A protein that holds single-stranded DNA poses an awkward chemical problem: its surface mixes exposed aromatic rings with charged side chains, and a binder must accommodate both using only amino acids. Here the target is single-stranded DNA-binding protein, and the design is a 68-residue minibinder of three helices.

Target sequence: MEMKPVKIQAEVQWAFFDRVNEMSGKFQCDLANLSDNAVKALEAIGLAPRKREDKPEKGWFLTVKSNYAIQPYDKSGNEIKDTVGNGSKAVALIKPYEWKWKNKNGVSASLAKIVITDLVKYSADGVTADENMDDDIL

Starting binder: EEEEEDAFDFIFDKFEDENEDLVDRYYEVQDRMYRGGRSRRDERELRRILREFKEKMKELIKKIEEEQ

All structures and binding effects come from computation, not from measurement. Each mutant is made from, and compared with, the working design, meaning the best so far. Residues belong to the binder unless marked as the target's.

## Mutant 1

Problem: The Ala7Gln, Asp24Asn, Leu50Ser mutant and the starting design are predicted to bind about equally. True or false?

Solution: False; predicted binding is far worse. Asn24 hydrogen-bonds to target Arg52 and Asp54 but gives up the salt bridges to target Arg52 and Lys55. Small, polar Ser50 loses leucine's packing against target Glu22 and Met23, and position 7 loses target Trp99. Any of these losses could contribute.

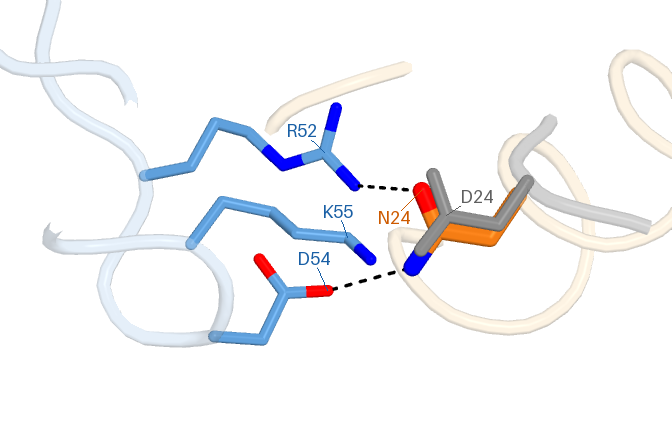
Asp24Asn beside target Arg52, Asp54 and Lys55, with the old side chain gray, the new one orange and target residues blue. Throughout, dashed lines are the polar contacts of just the one model drawn; the description keeps to bonds found in a majority of the models.

## Mutant 2

Problem: Do Tyr27Ile, Arg35Phe and Gln68Tyr compromise recognition of the target?

Solution: Yes, modelled recognition suffers. Ile27 still lies against target Trp14 and Phe16 but has no hydroxyl to bond with target Gln28. Phe35 adds target Thr83 and Tyr68 settles against target Lys104, apparently without compensating.

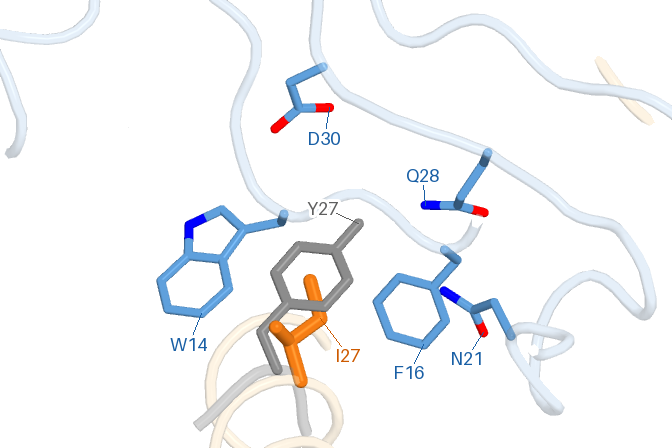
Tyr27Ile near target Trp14, Phe16 and Gln28.

## Mutant 3

Problem: Do Ala7Arg, Gln30Glu and Phe53Met improve complementarity at the interface?

Solution: No, predicted binding is about unchanged. Glu30 gains a salt bridge to target Arg19 and Met53 keeps target Met23, but the pose shifts and Asp9 loses its bridge to target Lys26. Gains and losses may cancel, and the starting design stays.

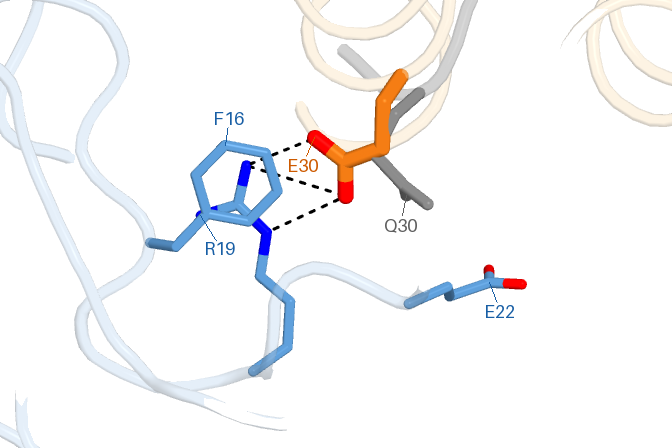
Gln30Glu near target Phe16, Arg19 and Glu22.

## Mutant 4

Problem: True or false: Glu20Pro, Gln30Pro and Met33Ile would cost the binder some binding.

Solution: True, computed binding falls. Pro20 cannot keep the salt bridge to target Arg52, Pro30 leaves target Phe16, and position 33 still has no lasting contact. Proline lacks a backbone amide hydrogen, so helix 2 may also be destabilized.

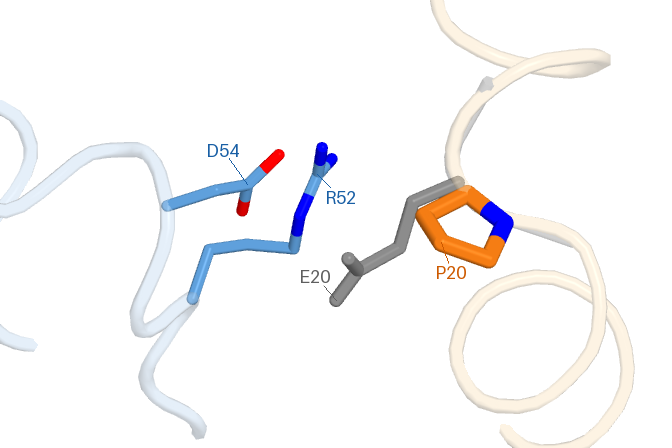
Glu20Pro beside target Arg52 and Asp54.

## Mutant 5

Problem: Explain how Ala7Phe, Phe10Tyr and Val23Ile change binding.

Solution: They boost predicted binding, and all three enter the working design. In a shifted pose, Tyr10 reaches target Trp101 and Lys104 as well as Trp99. Phe7 gives up target Trp99 but sets a ring against target Trp101, while position 23 still only grazes target Met23. Broader aromatic packing plausibly helps, though no replacement is tested alone.

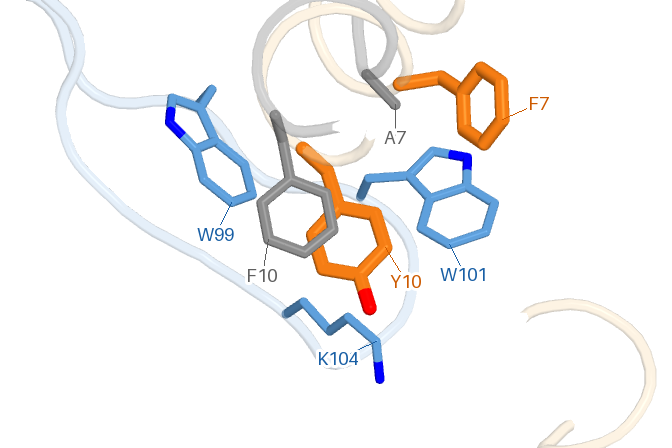
Phe10Tyr and Ala7Phe near target Trp99, Trp101 and Lys104, with the old binder laid onto the new pose.

## Mutant 6

Problem: Should Phe7Ile, Phe12Val and Arg35Glu count as a gain-of-binding combination?

Solution: No, it is predicted to lose binding. Phe12 spans target Met23, Ser24 and Lys65, whereas valine reaches only the serine. Ile7 and Glu35 keep their partners, target Trp101 and Tyr122. The smaller side chains on helix 1 probably cover less surface.

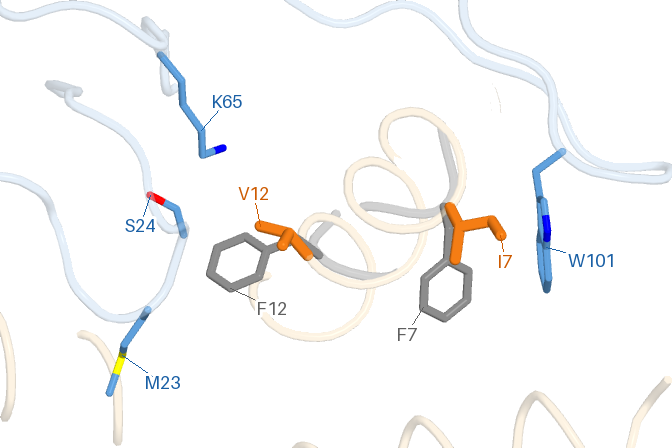
Phe12Val and Phe7Ile with target Met23, Ser24, Lys65 and Trp101.

## Mutant 7

Problem: The Asp6Asn, Asp9Glu, Ser39Arg mutant is expected to bind about as well as the working design. True or false?

Solution: False; it is predicted to bind better and becomes the working design. Glu9, one methylene longer, adds a salt bridge to target Lys26 while keeping hydrogen bonds to target Tyr97 and Ser108. Asn6 adds packing against target Trp101 and a hydrogen bond to the backbone of target Lys100. Arg39 has no stable partner, so helix 1 is the likelier source of the gain.

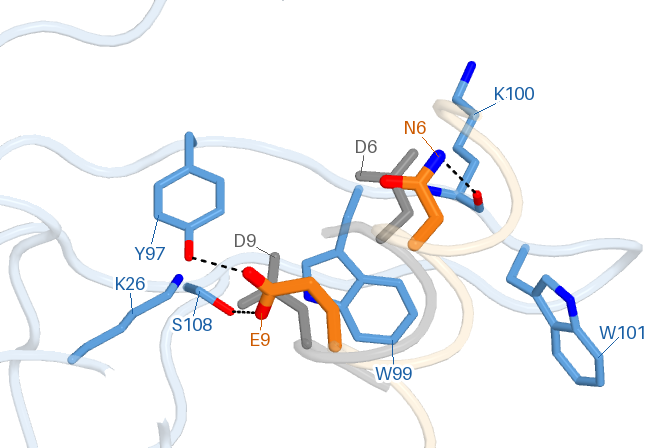
Asp9Glu and Asp6Asn among target Lys26, Tyr97, Lys100, Trp101 and Ser108.

## Mutant 8

Problem: Is recognition compromised by Tyr27Arg, Gly36Tyr and Phe53His?

Solution: Yes, predicted binding weakens. Arg27 trades target Phe16 and Gln28 for a salt bridge to target Asp30, near the like charge of target Lys58. His53 adds a hydrogen bond to the backbone of target Met23, and Tyr36 hardly reaches the target. The cost may be indirect, since Phe12 loses its packing.

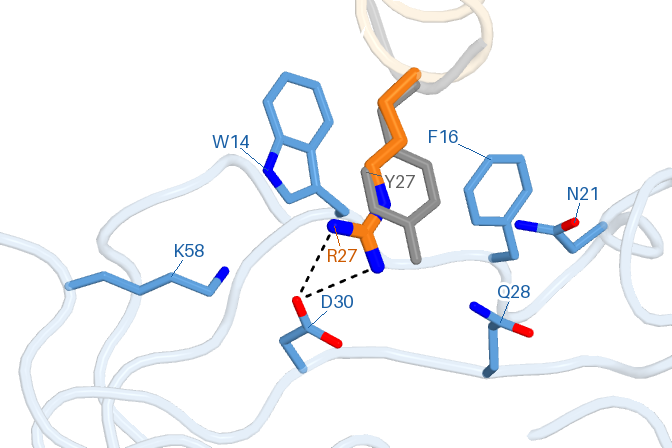
Tyr27Arg near target Trp14, Phe16, Asp30 and Lys58.

## Mutant 9

Problem: Do Phe12Ala, Glu20Ala and Tyr34Asn make the interface more complementary?

Solution: No, modelled binding is far worse. Ala12 sheds nearly all the ring's contacts, Ala20 loses the salt bridge to target Arg52, and Asn34 leaves target Asp18, Arg19 and Thr83 for target Tyr122. Trimming several separate contact points probably adds up.

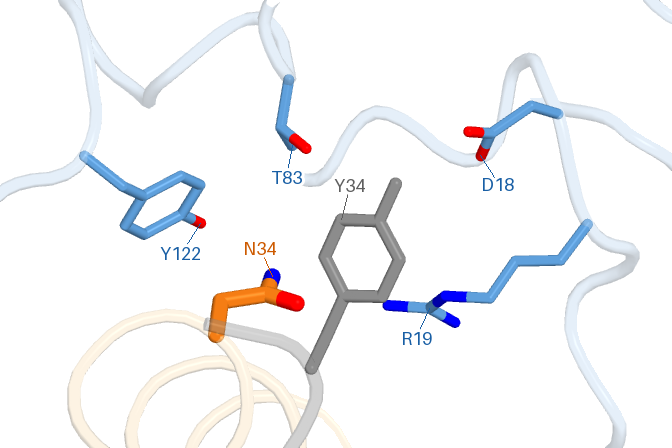
Tyr34Asn with target Asp18, Arg19, Thr83 and Tyr122.

## Mutant 10

Problem: True or false: Asp13Lys, Tyr27Arg and Tyr34Ile would sacrifice some binding.

Solution: False; predicted binding is roughly retained, and the working design stays. Arg27 again pairs with target Asp30, Ile34 keeps target Arg19 without the hydrogen bond to target Asp18, and Lys13 only skims the surface. Neither tyrosine seems indispensable in this combination.

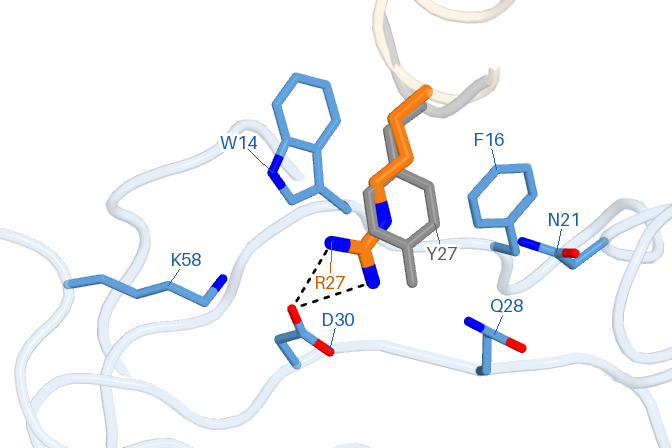
Tyr27Arg beside target Trp14, Gln28, Asp30 and Lys58.

## Mutant 11

Problem: Briefly, how do Asp13Ile, Glu16Leu and Leu50Phe change binding?

Solution: They erode computed binding. Ile13 gains target Trp99 and Phe50 gains target Met23, but Leu16 cannot form glutamate's salt bridge to target Lys65. Glu9 switches to that lysine from target Lys26, and Phe12 loses contact with it. The extra hydrophobic packing apparently fails to repay this rearrangement.

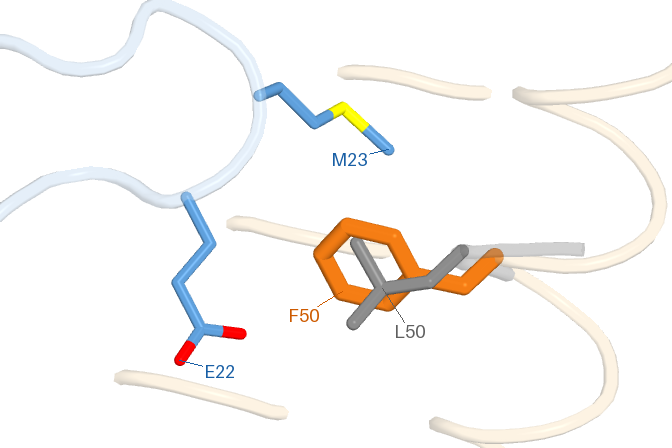
Leu50Phe beside target Glu22 and Met23.

## Mutant 12

Problem: Do Glu3Asp, Glu16Ala and Leu22Arg make a gain-of-binding mutant?

Solution: No, the predicted loss is large. The shorter Asp3 only brushes target Trp101, Ala16 drops the bridge to target Lys65, and charged Arg22 abandons leucine's hydrophobic contact with target Met23. Each weakens a contact, so the blame cannot be apportioned.

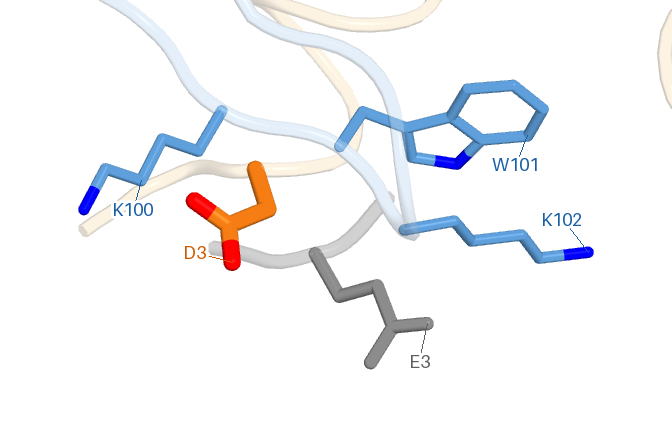
Glu3Asp near target Lys100, Trp101 and Lys102.

## Mutant 13

Problem: With Tyr10Leu, Glu16Asp and Ile49Phe, predicted binding about equals the working design's. True or false?

Solution: False; it is predicted to be far worse. Leu10 keeps tyrosine's partners, though it may fit the target's tryptophans less well than a flat ring. Asp16 exchanges the bridge to target Lys65 for a backbone hydrogen bond with target Arg50, suggesting that reach matters alongside charge. Phe49 finds no lasting partner.

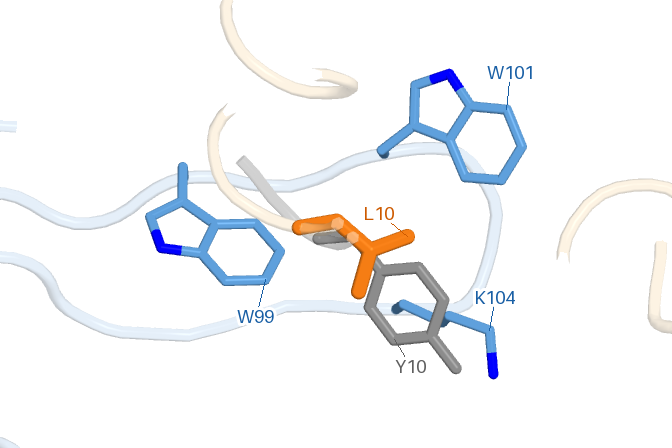
Tyr10Leu beside target Trp99, Trp101 and Lys104.

## Mutant 14

Problem: Do Asn6Gln, Glu9Lys and Tyr34Phe impair recognition?

Solution: Yes, modelled recognition suffers greatly. Lys9 reverses the charge, losing the bridge to target Lys26 and the hydrogen bonds to target Tyr97 and Ser108. Gln6 loses target Trp101, and Phe34 lacks the hydroxyl for target Asp18. Since isoleucine at 34 is tolerated in mutant 10, helix 1 is the stronger suspect.

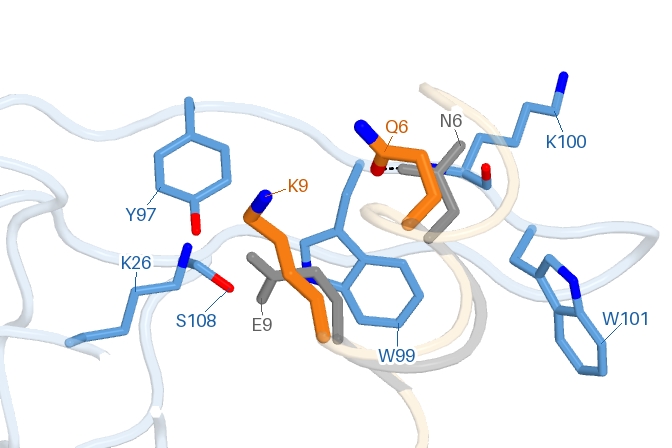
Glu9Lys and Asn6Gln among target Lys26, Tyr97, Lys100, Trp101 and Ser108.

## Mutant 15

Problem: Is complementarity improved by Leu22Tyr, Arg39Lys and Arg40His?

Solution: No, predicted binding worsens. Tyr22 keeps target Met23, while His40 newly meets target Asp135 and Lys39 grazes it. These contacts do not explain the decline, although Tyr26 does lose packing against target Asn21 and a hydrogen bond to target Glu22.

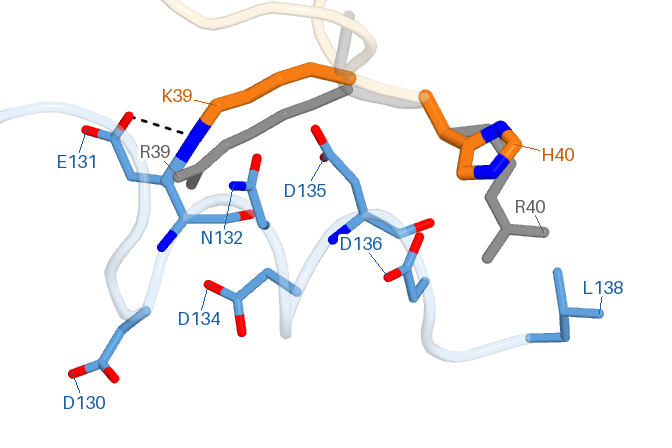
Arg40His and Arg39Lys near target Asp134, Asp135 and Asp136.

## Mutant 16

Problem: True or false: Glu9Leu, Phe12Leu and Phe53Tyr would cost some binding.

Solution: True, a loss is predicted. Leu9 still rests on target Tyr97 and Trp99 but makes none of glutamate's polar bonds, and Leu12 misses target Met23. A new hydrogen bond from Tyr53 to that methionine's backbone seems insufficient compensation.

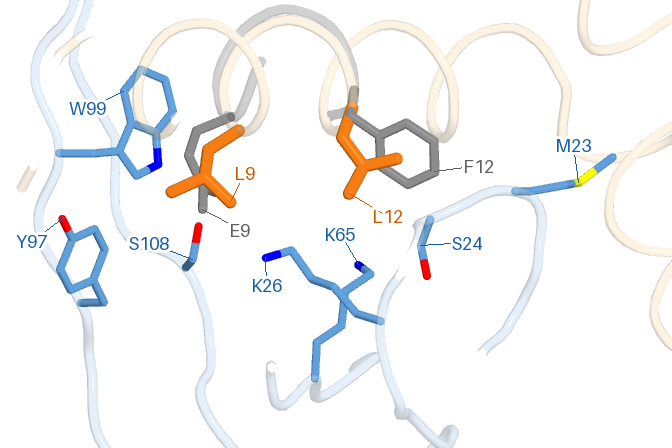
Glu9Leu and Phe12Leu with target Met23, Lys26, Lys65 and Tyr97.

## Mutant 17

Problem: What do Phe8Ile, Arg38Ala and Gln68Val do to binding?

Solution: They lower predicted binding. Val68 retains target Trp101 and Lys102, position 8 loses only glancing contacts, and position 38 has no stable partner either way. The contacts offer no clear cause.

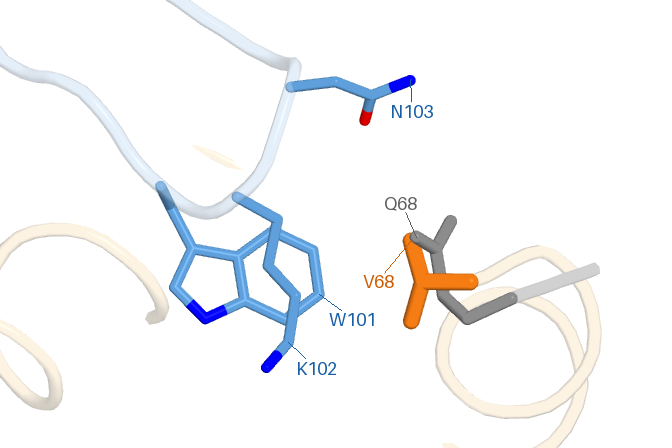
Gln68Val near target Trp101, Lys102 and Asn103.

## Mutant 18

Problem: Should Phe12Trp, Tyr27Asn and Tyr34Leu be considered a gain in binding?

Solution: No, the computed effect is about neutral, and none is kept. Trp12 spans target Met23, Ser24 and Lys65 just as phenylalanine does, suggesting that either ring fits. Asn27 loses target Phe16 and Gln28, and Leu34 loses target Asp18, perhaps offset by new bonds from Glu5 to target Lys26 and Asn67.

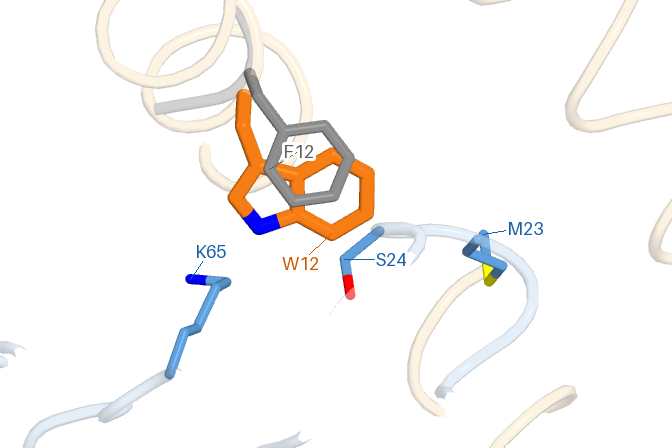
Phe12Trp beside target Met23, Ser24 and Lys65.

## Mutant 19

Problem: The Tyr27Asp, Glu28Asn, Phe53Leu mutant and the working design are predicted to bind about equally. True or false?

Solution: False; predicted binding is far worse. Positions 27 and 28 both leave target Trp14 for polar bonds with target Arg52. Leu53 keeps target Met23, but the pose shifts and Phe12 loses target Met23 and Lys65. The new pairing may draw the binder away from its aromatic contacts.

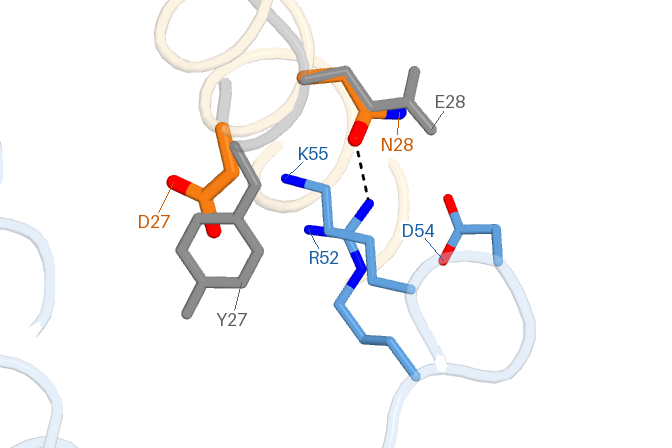
Tyr27Asp and Glu28Asn near target Arg52, Asp54 and Lys55, with the old binder laid onto the new pose.

## What this target wants

The best design is mutant 7, predicted to bind far better than the start. It carries Asp6Asn, Ala7Phe, Asp9Glu, Phe10Tyr, Val23Ile and Ser39Arg.

Final binder: EEEEENFFEYIFDKFEDENEDLIDRYYEVQDRMYRGGRRRRDERELRRILREFKEKMKELIKKIEEEQ

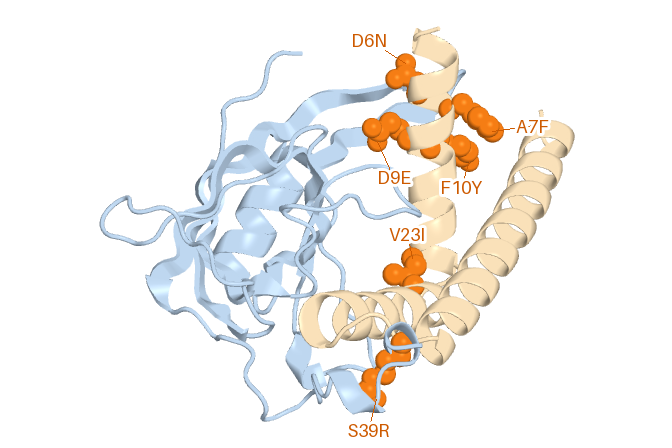
The final complex, with the target pale blue, the binder pale orange and side chains that differ from the start as orange spheres.

Because the replacements come in groups, preferences at single positions are inferences. On helix 1, the predictions favor aromatic rings at 7 and 10 against the target's Trp99 and Trp101 patch, and asparagine at 6 beside the backbone of target Lys100. Position 12 suits a ring large enough to span target Met23, Ser24 and Lys65. At 9 and 16, glutamate offers both the charge and the reach for target Lys26 and Lys65.

Beyond helix 1, the predictions favor keeping acids at 20 and 24 facing target Arg52 and Lys55, and hydrophobic side chains at 22, 50 and 53 around target Glu22 and Met23. Tyr26 is well connected but never varied. Positions 27 and 34 are more forgiving: the tolerated mutants keep them against target Trp14 and Arg19, respectively.

The predictions disfavor prolines in helix 2, smaller side chains at 12, aspartate at 27, and removing or reversing the charge of the acids at 9, 16, 20 and 24. The favored binder covers the target's exposed rings while keeping the neighbouring charges paired.